# Substitutions in an antibody Fv against a VRR-NUC domain-containing protein

A loop phenylalanine, set between acidic and basic residues, marked the binding site on this bacterial VRR-NUC domain-containing protein. All structures and binding effects described here were inferred by computation, not observed.

Target: MASQKHQFIVGLVIKKIRQAGYEITAVDGKYPGLLGDKLPTPPTVLRHRPDVVGINEAGQVCIGEAKTEEDAFSKRTIEQIDDFSMLELNGFLCELTIGVPADIKTAFVSLLRSYGFISRKNINVFYVPSEIISDKTTKF

Starting Fv: VH: EVQLQQSGTVLARPGASVKMSCEASGYSLTDHSLHWVKQRPGQGLEWIGAIDLESRKTSYIQKFKGKAKLTAVTSTTSVYMELSSLTNEDSAVYYCTLIDDEYGNYYWGQGTLVTVSA VL: EIVLTQSPVTLSVTPGDSVSLSCRASRDVHFQLHWFQQTSHESPRLLIKYGPLRASGIPSRFSGSGSGTDFTLSINSVETEDFGMYFCQQSEDDAYTFGGGTKLEIK

Binder residues are prefixed HC (heavy chain) or LC (light chain), and unprefixed residues belong to the target. Numbering is sequential along each chain. Each mutant was compared with the template, the best design up to that point.

Initially, the HC faced E70, D71, S74 and R76. The LC met E70, F73, S74 and K75, along with the helix bearing S110, L111, S114 and Y115.

## The charged loop and neighbouring helices

HC E102->D was predicted to weaken binding. The glutamate had packed against R76 and made a backbone hydrogen bond with S74, while lying near the like charge of D71. Aspartate keeps the charge with less reach, but the mutant could not be docked reliably, leaving the cause unclear.

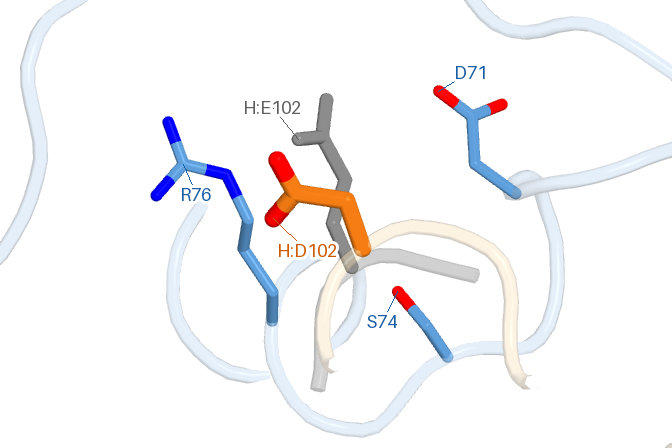
HC E102->D beside D71, S74 and R76, with the old side chain gray, the new one orange and target residues blue. Only one of the repeated predictions is pictured each time, with dashes for its possible hydrogen bonds; some don't hold up in repeat predictions, and the text doesn't count them.

HC D31->A/Y103->W gave a predicted loss. HC D31 had formed a salt bridge with R76, which alanine cannot do, and HC Y103 had rested against E70 and D71, where tryptophan would need more room. The modelled complex was uncertain, and neither substitution could be singled out.

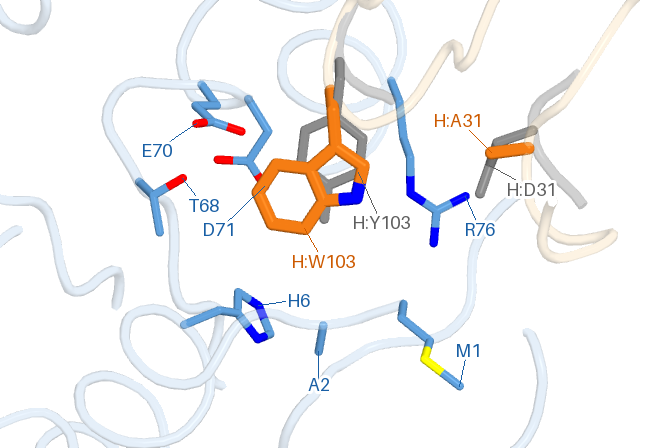
HC D31->A/Y103->W with target residues including E70, D71 and R76.

For LC Y50->R/Y96->P, the predicted loss was large, and no dependable binding mode emerged. LC Y50 had lain against F73 and S74, whereas LC Y96 only grazed K75. Removing an aromatic partner of F73 may have mattered, as may constraining CDR-L3 with proline.

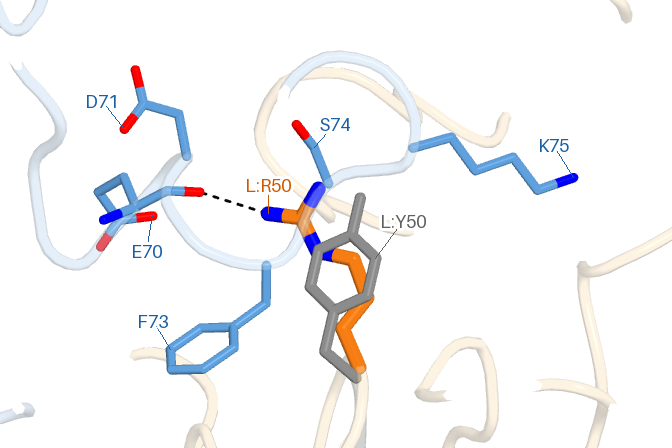
LC Y50->R near E70, D71, F73, S74 and K75.

HC D101->H/LC K49->Q was predicted to weaken binding sharply. HC D101 had only brushed S74, K75 and R76, but the framework residue LC K49 had made a salt bridge with E70. Both substitutions removed a charge complementary to nearby target residues, a possible cause that the uncertain model could not confirm.

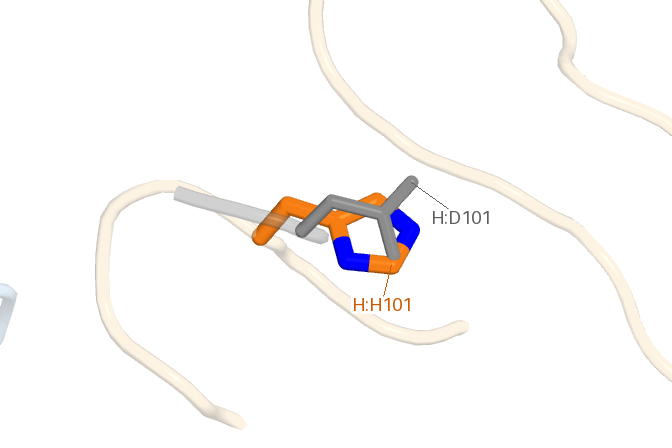
HC D101->H, with no target residue close enough to be drawn.

A large predicted loss followed LC H30->W/F31->T. LC H30 had hydrogen-bonded to the S114 backbone and packed against S114 and Y115, while LC F31 covered S110 and L111. The mutant's placement was unresolved, but tryptophan might have crowded this helix, and threonine offers much less nonpolar surface than phenylalanine.

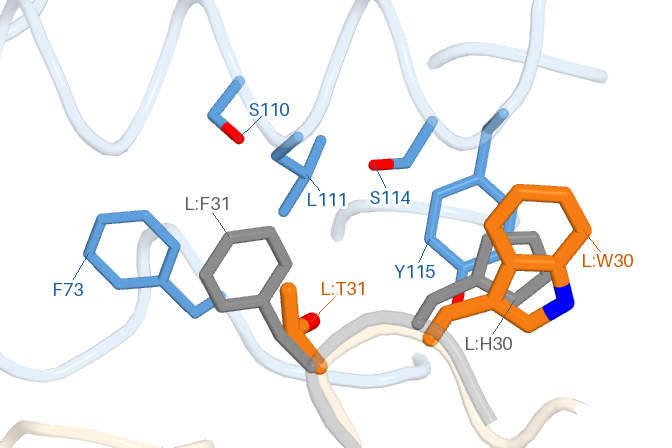
LC H30->W/F31->T beside F73, S110, L111, S114 and Y115.

HC E102->Q/LC E92->Y was predicted to weaken binding. Glutamine removed the negative charge near both D71 and R76, and tyrosine replaced a residue that had hydrogen-bonded to Y115. Without a trustworthy model of the complex, their effects could not be separated.

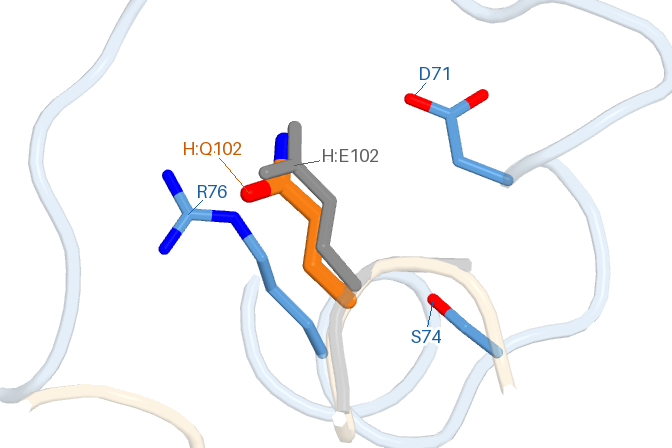
HC E102->Q near D71, S74 and R76.

## CDR-H3 and the surface around F73

HC Y103->H/LC P52->F produced a large predicted gain and became the template. HC H103 packed against E70 and D71, as the tyrosine had. LC P52 had made no steady contact, whereas LC F52 reached F73 and A107, and LC L53 withdrew from F73. The added nonpolar packing was a plausible cause, although the histidine may also have contributed.

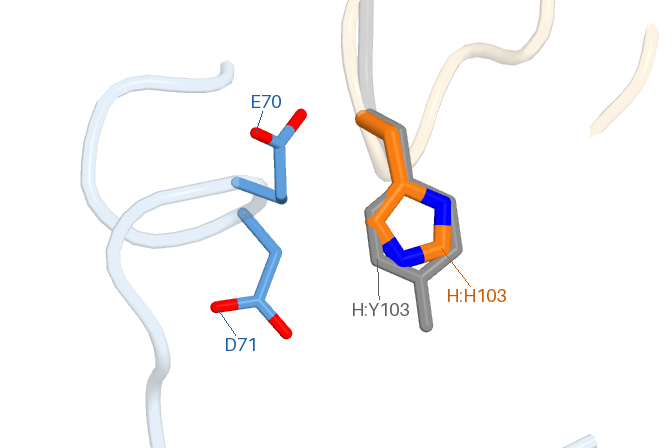
HC Y103->H beside E70 and D71.

LC Y50->W left predicted binding essentially unchanged and was not retained. The larger ring preserved the packing on F73 and S74 and extended to E70 and D71, so broader contact alone brought no evident benefit.

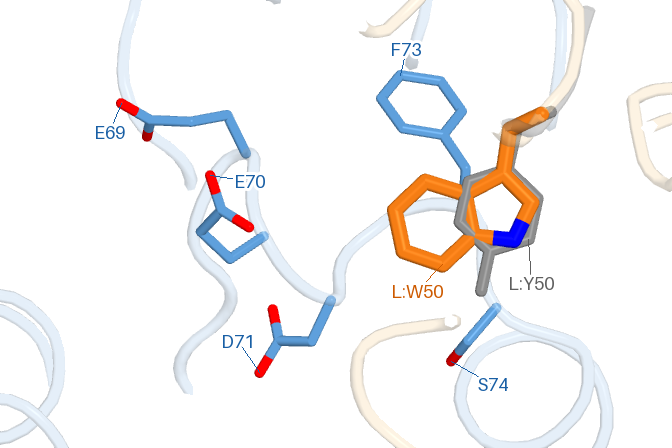
LC Y50->W with E69, E70, D71, F73 and S74.

HC E102->D/LC Y50->W was predicted to strengthen binding, and both substitutions were carried forward. HC D102 still packed on R76, but the backbone bond to S74 and the close approach to D71 were gone. LC W50 lay against E70, F73 and S74, and LC H30 gained a hydrogen bond to Y115.

Because tryptophan alone had been neutral, the aspartate appeared to help here, perhaps by easing repulsion from D71. It had given a predicted loss in the starting Fv, so its value evidently depended on the surrounding residues.

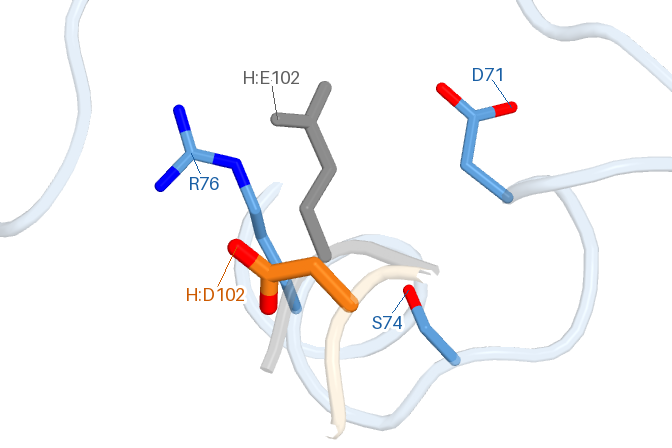
HC E102->D near D71, S74 and R76.

LC Q32->N/W50->V was predicted to weaken binding greatly, and the mutant had no well-defined placement. LC Q32 had hydrogen-bonded to the F73 backbone and packed on K75, while LC W50 covered E70, F73 and S74. Asparagine might have fallen short of that backbone, and valine lacks a broad ring face.

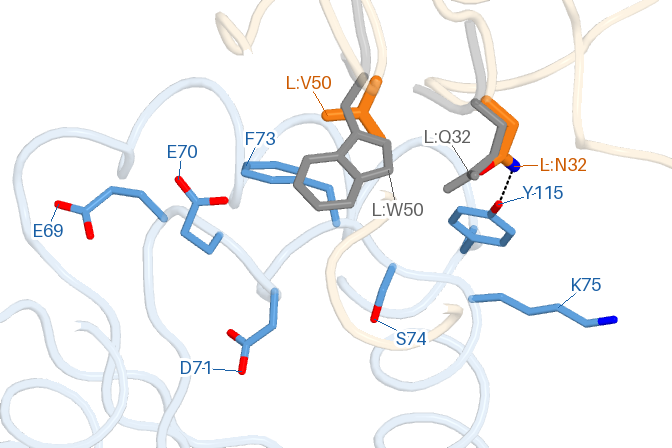
LC Q32->N/W50->V with target residues including E70, F73, S74 and K75.

HC D102->Y resulted in a predicted loss. Tyrosine packed on R76 as aspartate had, while HC D31 gained a salt bridge with R76 and LC W50 reached D71. These contacts did not explain the result, although a bulky neutral ring may have suited the arginine less than a compact acid.

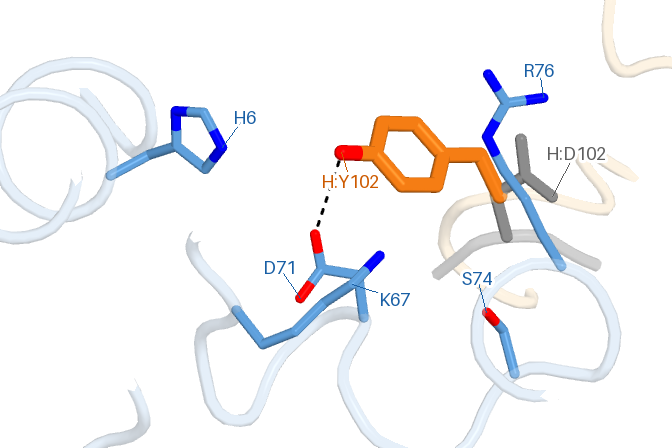
HC D102->Y with H6, K67, D71, S74 and R76 of the target.

## The light-chain CDRs and heavy-chain periphery

LC S91->R yielded a predicted gain and entered the template. Arginine kept the backbone hydrogen bond that serine had made with K75. Elsewhere, LC W50 exchanged its packing on E70 for a hydrogen bond to that residue's backbone, and LC L53 came to rest against E70. The arginine formed no salt bridge with the target, suggesting an indirect effect on how the loops settled.

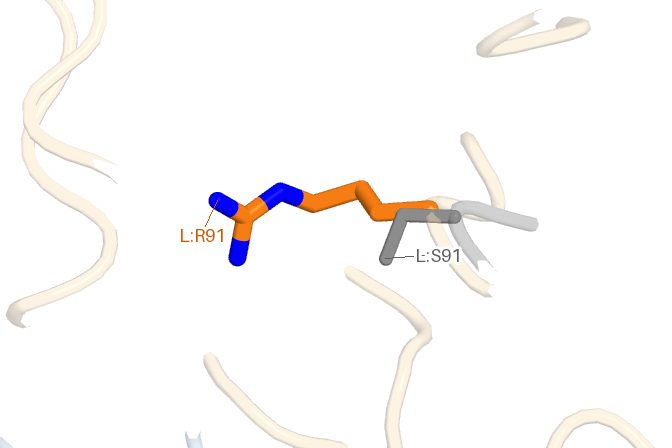
LC S91->R, with no target residue near enough to be drawn.

With LC W50->D/L53->F, binding was predicted to weaken markedly. Aspartate removed the ring that had packed on F73 and S74 and bonded to the E70 backbone, and it probably added a negative charge beside an acidic patch. Phenylalanine enlarged LC L53, which had lain against E69 and E70. The model was too uncertain to apportion the loss.

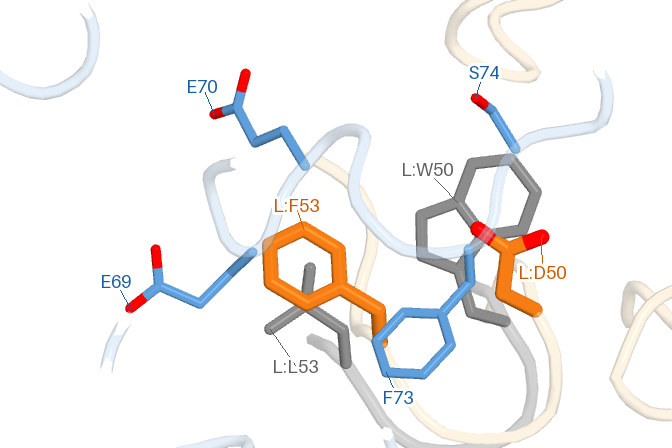
LC W50->D/L53->F beside E69, E70, F73 and S74.

HC D31->G/R56->L made no appreciable difference to predicted binding and was not kept. Neither position held a steady target contact before or after substitution. The original salt bridge from HC D31 to R76 was already absent in this template, which may explain the tolerance.

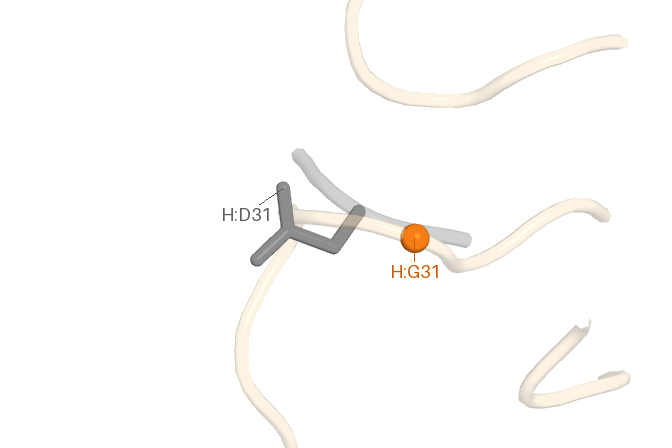
HC D31->G, with no target residue within drawing range.

LC F52->Y caused a large predicted loss. In the template, the phenylalanine packed against F73, I104 and A107, but tyrosine retained only F73, and LC W50 lost its bond to the E70 backbone. The added hydroxyl was probably hard to accommodate against this nonpolar patch, displacing the ring and disturbing its neighbour.

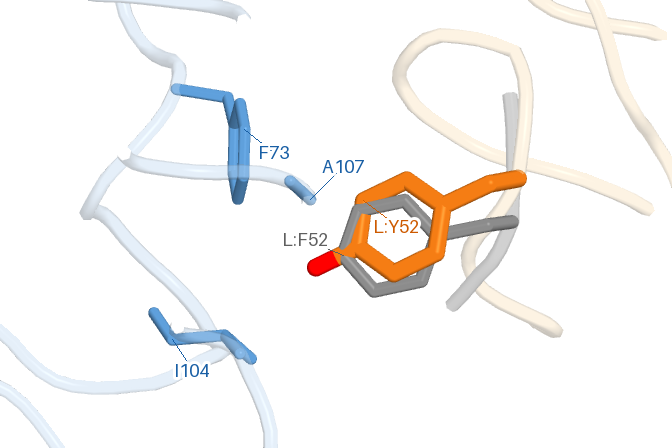
LC F52->Y beside F73, I104 and A107.

HC D102->K/LC W50->V was predicted to weaken binding substantially. Lysine still packed on R76 but brought a like charge to it. Valine touched only F73, giving up S74 and the E70 backbone bond. LC F52 also lost I104, and LC E92 replaced LC H30 in bonding to Y115. A regained salt bridge from HC D31 to R76 did not compensate, and either substitution could have driven the loss.

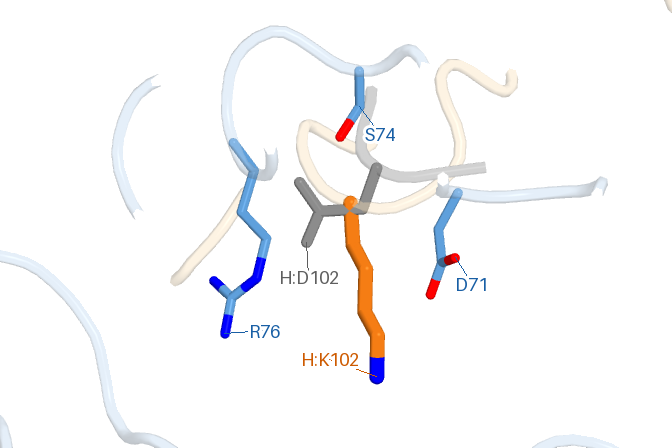
HC D102->K near D71, S74 and R76.

## The assembled interface

The best design carried HC E102->D/Y103->H and LC Y50->W/P52->F/S91->R. It showed a large predicted gain over the starting Fv, with a confidently modelled interface.

Final Fv: VH: EVQLQQSGTVLARPGASVKMSCEASGYSLTDHSLHWVKQRPGQGLEWIGAIDLESRKTSYIQKFKGKAKLTAVTSTTSVYMELSSLTNEDSAVYYCTLIDDDHGNYYWGQGTLVTVSA VL: EIVLTQSPVTLSVTPGDSVSLSCRASRDVHFQLHWFQQTSHESPRLLIKWGFLRASGIPSRFSGSGSGTDFTLSINSVETEDFGMYFCQQREDDAYTFGGGTKLEIK

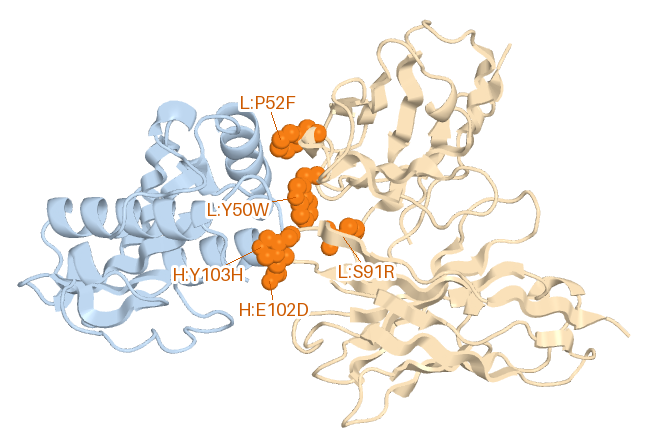
The final complex, with the target pale blue, the binder pale orange and side chains that differ from the start as orange spheres.

The predictions favored an aromatic cluster around F73, formed by LC F31, LC W50 and LC F52. LC 52 was best served by phenylalanine, which reached I104 and A107 and tolerated no added hydroxyl. LC 50 accepted tyrosine or tryptophan, the latter able to bond to the E70 backbone. Every mutant with a small or charged residue there showed a large predicted loss, although each carried a second substitution.

Around this cluster, the models favored keeping LC Q32 at the F73 backbone, LC H30 at Y115, and LC K49 and LC L53 at E70, on evidence from paired substitutions only. LC R91 and LC E92 held K75 through backbone hydrogen bonds, with arginine preferred to serine at LC 91. In the improved templates, HC H103 lay against E70, and a short acid at HC 102 suited R76. The predictions argued against bulky or positive side chains at HC 102, and against trading away the nonpolar cover of F73.